# Minibinder mutations against a Saccharospirillum Hsp90 activator homologue

The target was the Activator of Hsp90 ATPase homologue 1/2-like C-terminal domain-containing protein from Saccharospirillum.

Target sequence: MVTLFHQVDIDAPAARIWEQLTTRTGLQSWWSGTVSIAGGDSWRFTSSDLEAPITVRVVEEEPDLRLEWLCVQGAPDWENTLILWTLKRAKQGFSVCLEHRDWRLDEASLAAENTRWGERLIKLRANCHHNDELPHNDDDLSVWT

Starting minibinder: MFEELKKEVEELIEKVRKGEIPKEDRFYEHYKLRKKFKKLAKSPEEKAELEIQMEILKEEIWKILNQ

Modelled complex:
């Protein structure tokens, strides 16, 4: 099984980075498609870059430190893969690490997805660096219609 | 902790093999079991054993799904 590894350094408080990974509004701010709540512990992501929407379930959450998403439904290659987020203190702000584990494809077959994760992390960083105006209320409770 | 962990891993593998766990929950049950024992693992040896048992469980679930 293959793991994709990505890392960006983000000069922002851990709480700001964490909010962008754990709220619908935060996720929506850097995700290129639509983000919706798919249950109490689940997110649904759509994008033109995906063959089908994906649903992830949160299986581990250590605030400001570690977040794990299990892909439970969606594009065939994403099902049963694990997305792991880790925050580690850096000299300025945090090193934000992503591992997308348990791919049943070889690395050559994952080249496009590897590029897309790099792009997503760069967008996450940009939003953390100059997005001081995130909605700060109950968007993580929004009803998907 | 070791014997209890191994027992629960074997029980979950058997439930998956018997079709007693819905397809969409099989890997979720794996991570739920990991979360339970992660709270109980105190020593480096217990943490290492937890990792070994979680890899065994993941591999067996995957084998069953590919039959």
């Amino acid at each position: 099984m293959v793991t994709l590894f990505h890392q960006v350094d983000i000069d922002a408080p851990a709480a700001r980075i964490w909010e962008q990974l754990t709220t619908r509004t935060g996720l929506q701010s850097w995700w290129s498609g639509t983000v919706s709540i798919a249950g109490g512990d689940s997110w649904r992501f759509t994008s033109s870059d995906l063959e089908a929407p994906i649903t992830v379930r949160v299986v581990e959450e250590e605030p400001d430190l570690r977040l794990e998403w299990l892909c439970v439904q969606g594009a065939p290659d994403w099902e049963n893969t694990l997305i792991l987020w880790t925050l580690k203190r850096a000299k300025q702000g945090f090193s934000v690490c992503l591992e997308h584990r348990d791919w049943r494809l070889d690395e050559a077959s994952l080249a496009a997805e590897n590029t897309r994760w790099g792009e997503r992390l760069i967008k996450l960083r940009a939003n953390c660096h100059h997005n001081d105006e995130l909605p700060h209320n109950d968007d993580d409770l929004s009803v998907w219609t | 902790m070791f014997e209890e962990l191994k027992k629960e891993v074997e029980e979950l593998i058997e439930k998956v093999r018997k079709g007693e766990i819905p397809k969409e929950d099989r890997f979720y049950e794996h991570y739920k079991l990991r979360k339970k024992f992660k709270k109980l693992a105190k020593s480096p040896e217990e943490k290492a054993e937890l990792e070994i048992q979680m890899e065994i469980l993941k591999e067996e679930i995957w084998k069953i799904l590919n039959q």

All structures and binding outcomes here were computed, not measured.

## 1. Mutant N66->H

The N66->H change was predicted to help binding. On binder helix 3, asparagine had made no lasting target contact, whereas histidine hydrogen-bonded to target E79, probably thanks to its longer reach. The pose also shifted: binder F27 moved from target L70 onto V72 and E79, binder Y28 gained target L70, and binder R34 and K38 lost salt bridges to target E68 and E60, respectively. This mutant became the incumbent, the design on which further mutations were made.

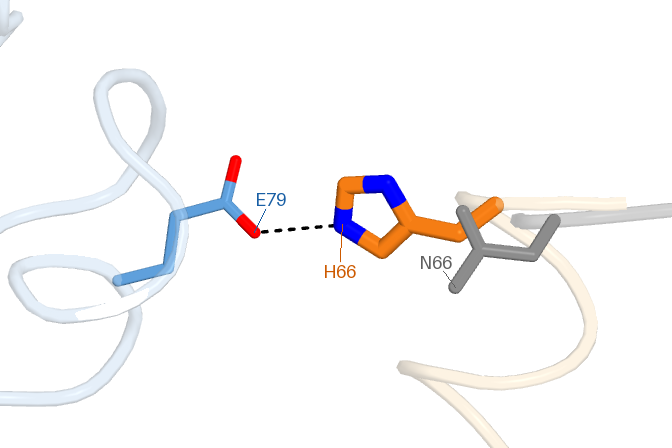
N66->H near target E79, with the old binder laid onto the new pose (old side chain gray, new orange, target residues blue). Throughout, dashed lines are the polar contacts of just the one model drawn; only those that persist from model to model count as bonds in the text.

## 2. Mutant S43->T, K58->N

Computationally, the binder carrying S43->T and K58->N bound favorably compared with the incumbent. Binder loop position 43 had no steady target contact either way. On helix 3, K58 had lain against target N80 and the like-charged R104. Asparagine instead hydrogen-bonded to N80, and binder E55 gained contact with target M1. Relief of repulsion plausibly contributed, though this mutant did not separate the two mutations. Both were kept.

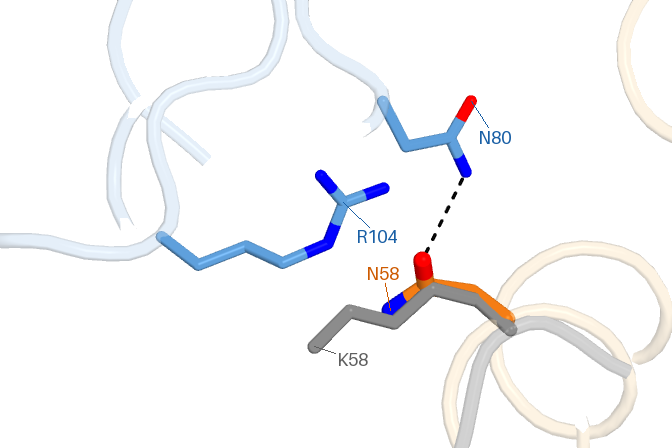
K58->N beside target N80 and R104.

## 3. Mutant F27->I

Under F27->I, the modelled interface became much weaker. The phenylalanine on binder helix 2 had rested on target V72, E79 and N80. Isoleucine touched L70, V72 and N80 but missed E79, and binder E55 lost its salt bridge to target R104. Hydrophobicity alone apparently could not replace a broad, flat ring. The incumbent stayed.

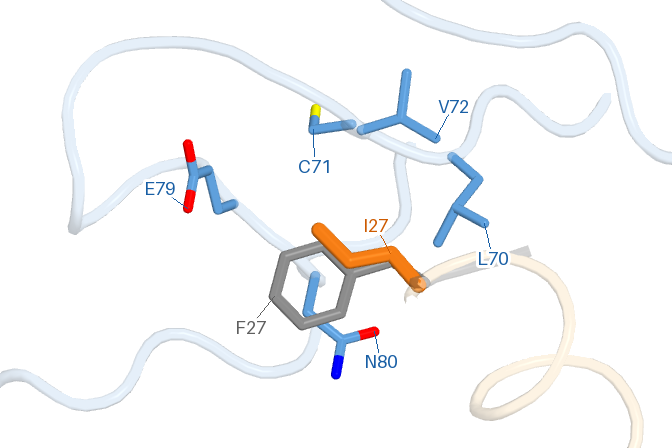
F27->I among target L70, C71, V72, E79 and N80.

## 4. Mutant R34->Y, N58->Q

The variant with R34->Y and N58->Q showed greatly reduced predicted binding. R34 on binder helix 2 had formed a salt bridge with target D102, while tyrosine found no stable partner. Glutamine kept the hydrogen bond to target N80 and leaned on R104, but binder E55 lost its contacts with target M1 and R104. Either the missing charge or the longer amide could have been responsible. Neither mutation was kept.

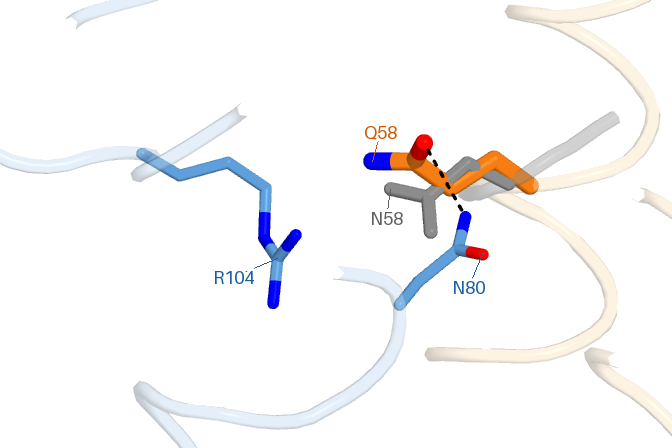
N58->Q beside target N80 and R104.

## 5. Mutant D25->N, F27->D

With D25->N and F27->D, the binder was predicted to grip the target far less tightly. On binder helix 2, D25 had paired with target R57, and F27 had covered target V72, E79 and N80. The mutant could not be placed reliably, so its contacts were unknown. A carboxylate would probably fit poorly between a hydrophobic valine and an acidic glutamate. The pair was discarded.

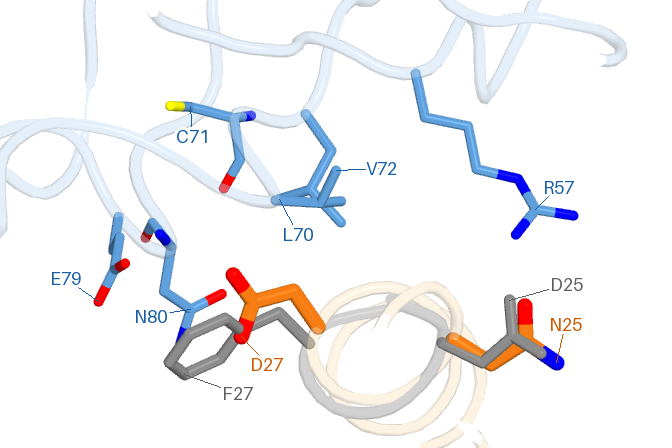
F27->D and D25->N laid onto the earlier pose, near target R57, L70, V72, E79 and N80.

## 6. Mutant W62->Q

Carrying W62->Q, the binder was expected to attach more firmly. Tryptophan on binder helix 3 had only grazed target P76 and E79, and glutamine just brushed E79 and N80, so the contacts did not explain the gain. A smaller polar side chain may have suited this polar rim better than a bulky ring with little to cover. The mutant became the incumbent.

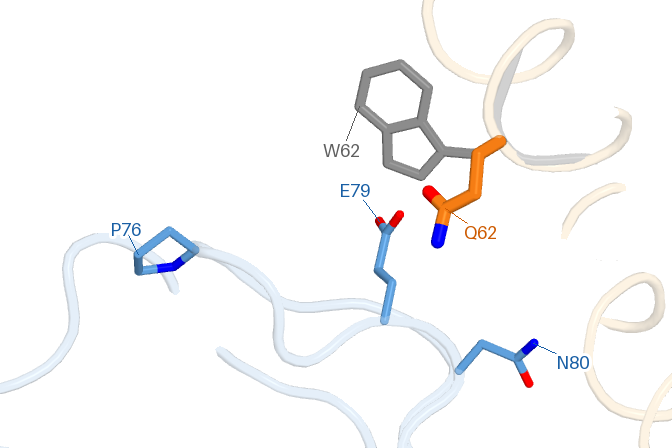
W62->Q near target P76, E79 and N80.

## 7. Mutant Y31->F, N58->A

Together, Y31->F and N58->A hurt predicted binding severely. Y31 on binder helix 2 had lain across target V59, L70 and L82 and hydrogen-bonded to E68. Phenylalanine, lacking the hydroxyl, retained only V59 and L70. Alanine gave up the hydrogen bond to target N80. New hydrogen bonds from binder Q62 to target E79 and the P76 backbone apparently did not compensate. Either mutation could have caused the decline, and both were dropped.

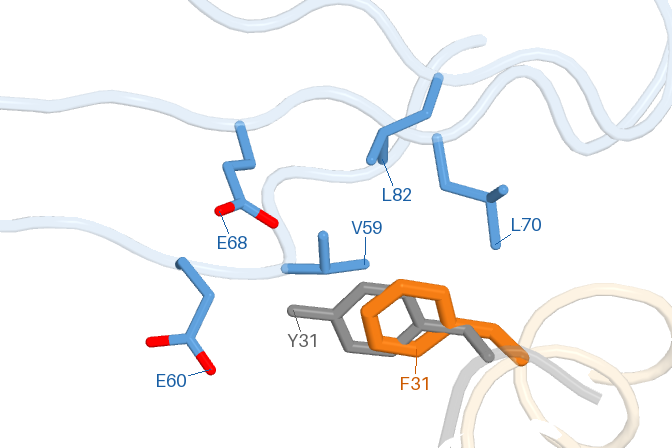
Y31->F among target V59, E60, E68, L70 and L82.

## 8. Mutant F27->T

Computationally, the binder carrying F27->T bound very unfavorably compared with the incumbent. Like isoleucine, threonine touched target L70, V72 and N80 but not E79. Binder Y28 gained target L70, while binder H30 left target N80 and binder H66 lost its hydrogen bond to E79. This suggested that the ring also held neighboring contacts in place. F27 was retained.

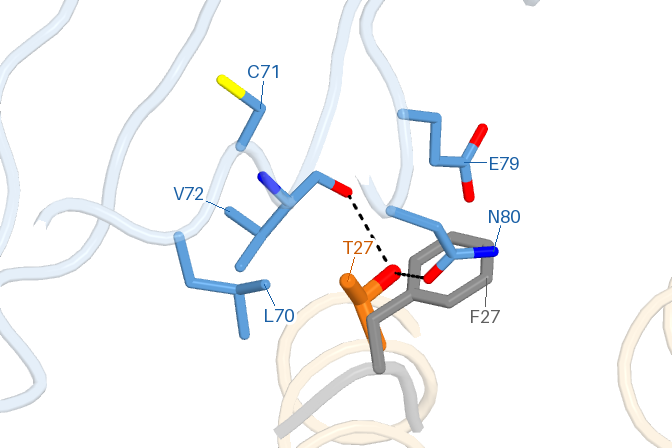
F27->T among target L70, C71, V72, E79 and N80.

## 9. Mutant N58->K, Q62->W

Under N58->K and Q62->W, the predicted interface became much weaker. Both mutations restored starting residues. Lysine traded the hydrogen bond to target N80 for packing against N80 and R104, again bringing positive charges together. Tryptophan scarcely reached target E79, and binder Y31 lost target L82. The result agreed with mutants 2 and 6, and the incumbent stood.

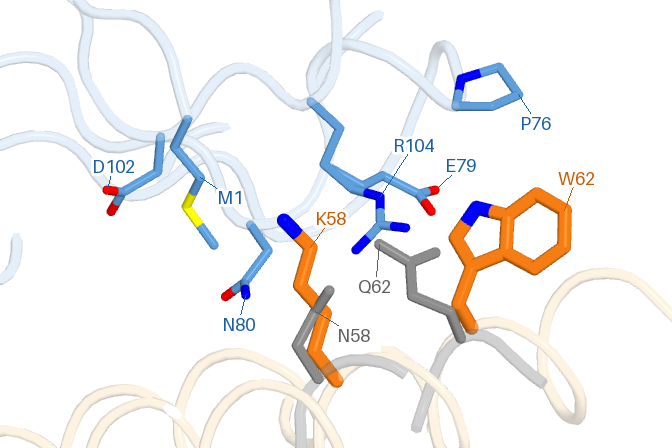
N58->K and Q62->W near target M1, P76, E79, N80, D102 and R104.

## 10. Mutant E20->K, Y28->R

The variant with E20->K and Y28->R showed sharply reduced computed binding. E20, in a binder loop, had no persistent target contact, whereas Y28 on helix 2 had rested on target R57 and V59. No dependable pose emerged. Exchanging that ring for a positive charge beside R57 seemed the likelier cause, though it was not tested alone. Neither mutation was carried forward.

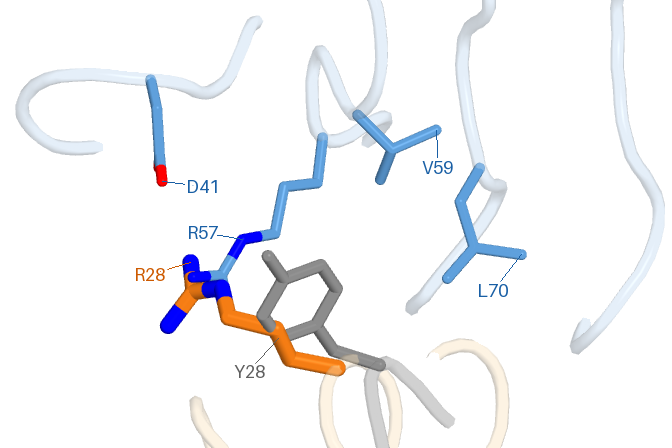
Y28->R laid onto the earlier pose, near target D41, R57, V59 and L70.

## 11. Mutant K35->R

The K35->R form was predicted to grip the target about as tightly as the incumbent. Lysine and arginine at this binder helix 2 position each formed a salt bridge with target E60, suggesting that either positive side chain could serve. The incumbent kept K35.

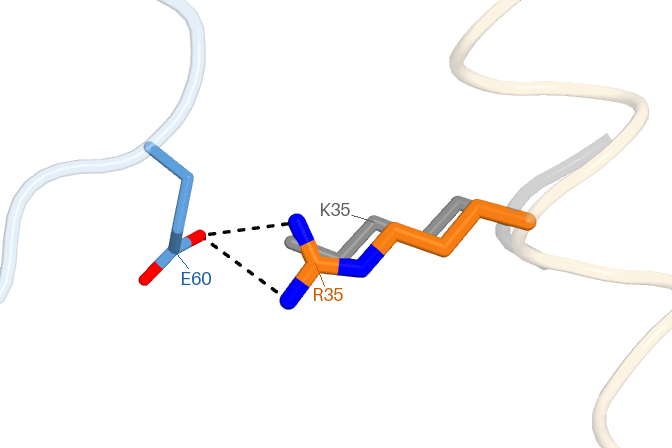
K35->R beside target E60.

## 12. Mutant Y28->K, H66->Y

Carrying Y28->K and H66->Y, the binder was expected to attach far less firmly. The mutations removed both the ring lying on target R57 and V59 and the histidine bonded to target E79, and the resulting pose was uncertain. Lysine may have been repelled by R57, but the bulkier tyrosine could also have contributed. Both were rejected.

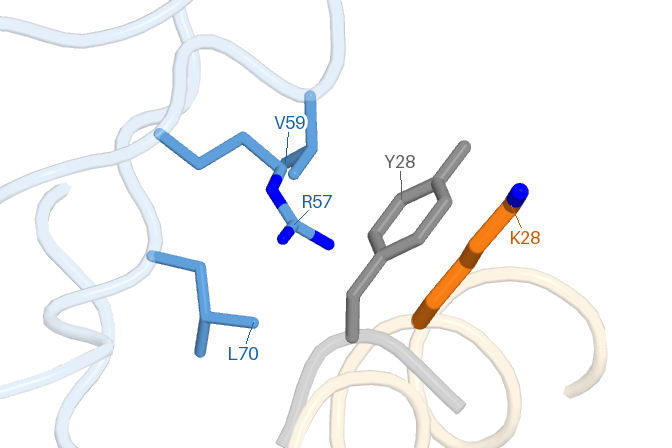
Y28->K near target R57, V59 and L70.

## 13. Mutant N58->K

The N58->K change alone was predicted to hurt binding greatly. It removed the asparagine bonded to target N80 and, unlike mutant 9, yielded no trustworthy pose. Isolating this position supported K58->N as the useful part of mutant 2. Since the mutants containing neutral alanine or glutamine also fared badly, albeit with other mutations, fit may have mattered alongside charge. N58 stayed.

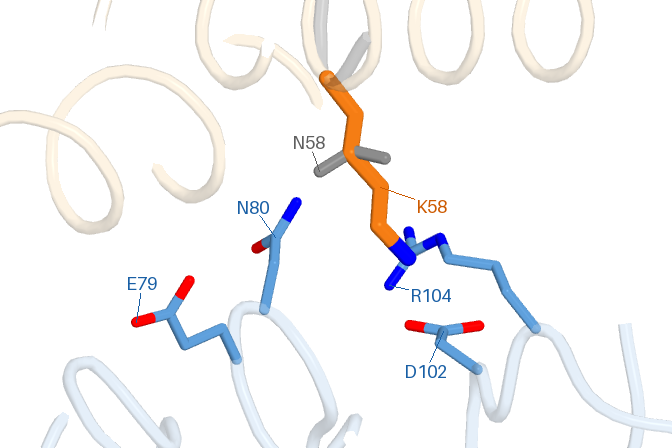
N58->K laid onto the earlier pose, near target E79, N80, D102 and R104.

## 14. Mutant Y31->I

Computationally, the binder carrying Y31->I bound much less favorably than the incumbent. Its placement was too uncertain to assign contacts. Shorter and without a hydroxyl, isoleucine probably could not span target V59, L70 and L82 as tyrosine had, and its side chain could not hydrogen-bond to E68. Y31 was retained.

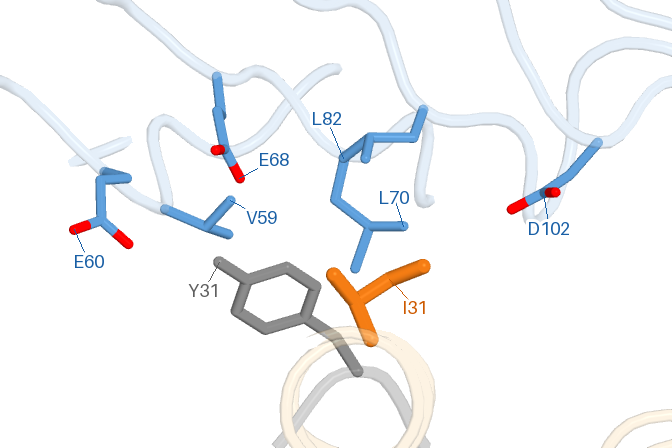
Y31->I among target V59, E60, E68, L70, L82 and D102.

## 15. Mutant D25->N, L50->V

Under D25->N and L50->V, the modelled interface became neither clearly stronger nor weaker. Asparagine replaced the salt bridge to target R57 with a hydrogen bond, while position 50 on binder helix 3 made no regular target contact in either form. The negative charge therefore looked dispensable, which pointed to F27->D as the main problem in mutant 5. The incumbent was unchanged.

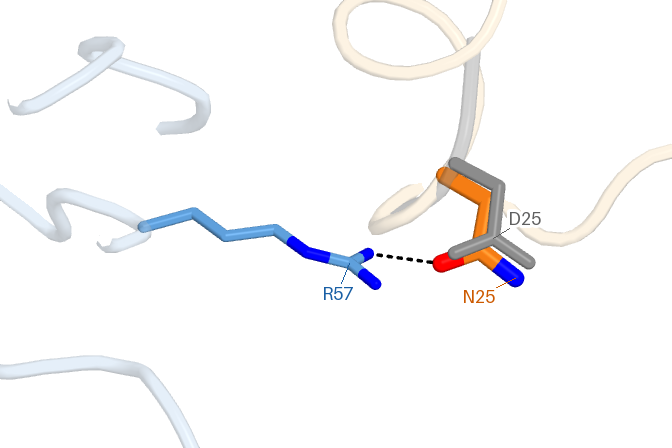
D25->N beside target R57.

## 16. Mutant Y28->R, Q62->R

The variant with Y28->R and Q62->R showed much poorer predicted binding. Binder Y28 had covered target R57 and V59, while Q62 had only skimmed target E79 and N80. The mutant had no reliable pose. Every mutant with a positive residue at binder position 28 had fared this way, implicating ring loss or repulsion from R57, although each carried a second mutation. The pair was dropped.

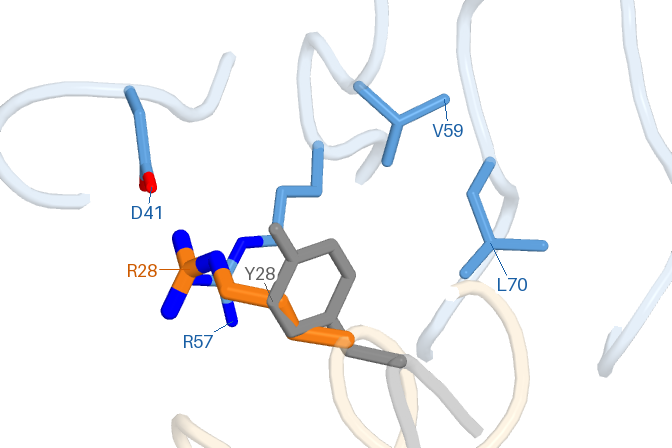
Y28->R laid onto the earlier pose, with target D41, R57, V59 and L70.

## 17. Mutant D25->P, F27->A

With D25->P and F27->A, the binder was predicted to grip far less tightly. No convincing pose was found. Proline could not reproduce the salt bridge to target R57 and may have altered the start of binder helix 2. Alanine was probably too small to cover target V72, E79 and N80. Neither mutation was kept.

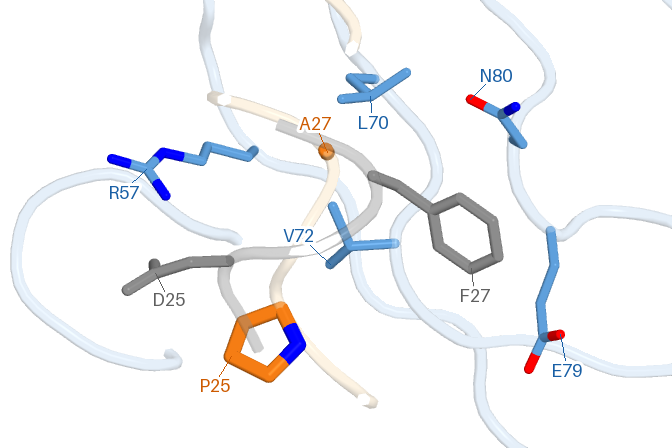
F27->A and D25->P laid onto the earlier pose, near target R57, L70, V72, E79 and N80.

## Final design and target preferences

The best design was mutant 6, which carried S43->T, K58->N, W62->Q and N66->H. It was predicted to bind far better than the starting design, with a confidently modelled interface.

Final sequence: MFEELKKEVEELIEKVRKGEIPKEDRFYEHYKLRKKFKKLAKTPEEKAELEIQMEILNEEIQKILHQ

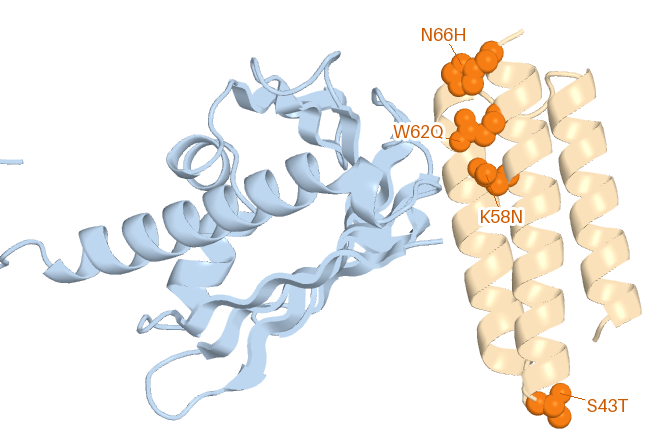
The final complex, with the target pale blue, the binder pale orange and side chains that differ from the start as orange spheres.

The predictions favored an aromatic core on binder helix 2, laid mostly across the target's strands: F27 on target V72, E79 and N80; Y28 on target R57 and V59; and Y31 on target V59, L70 and L82, with a hydrogen bond to E68. Single mutations supported F27 and Y31, while the evidence for Y28 came only from paired ones.

Around that core, they favored complementary polar residues. Binder D25, R34, K35 and E55 formed salt bridges with target R57, D102, E60 and R104, respectively, and the binder tolerated asparagine at 25 and arginine at 35. On helix 3, the preferred residues were a short neutral amide at 58 bonding to target N80, histidine at 66 bonding to target E79, and glutamine rather than tryptophan at 62. The predictions disfavored smaller nonaromatic side chains at binder positions 27 and 31, lysine at 58 beside target R104, and probably positive charge at 28 beside target R57.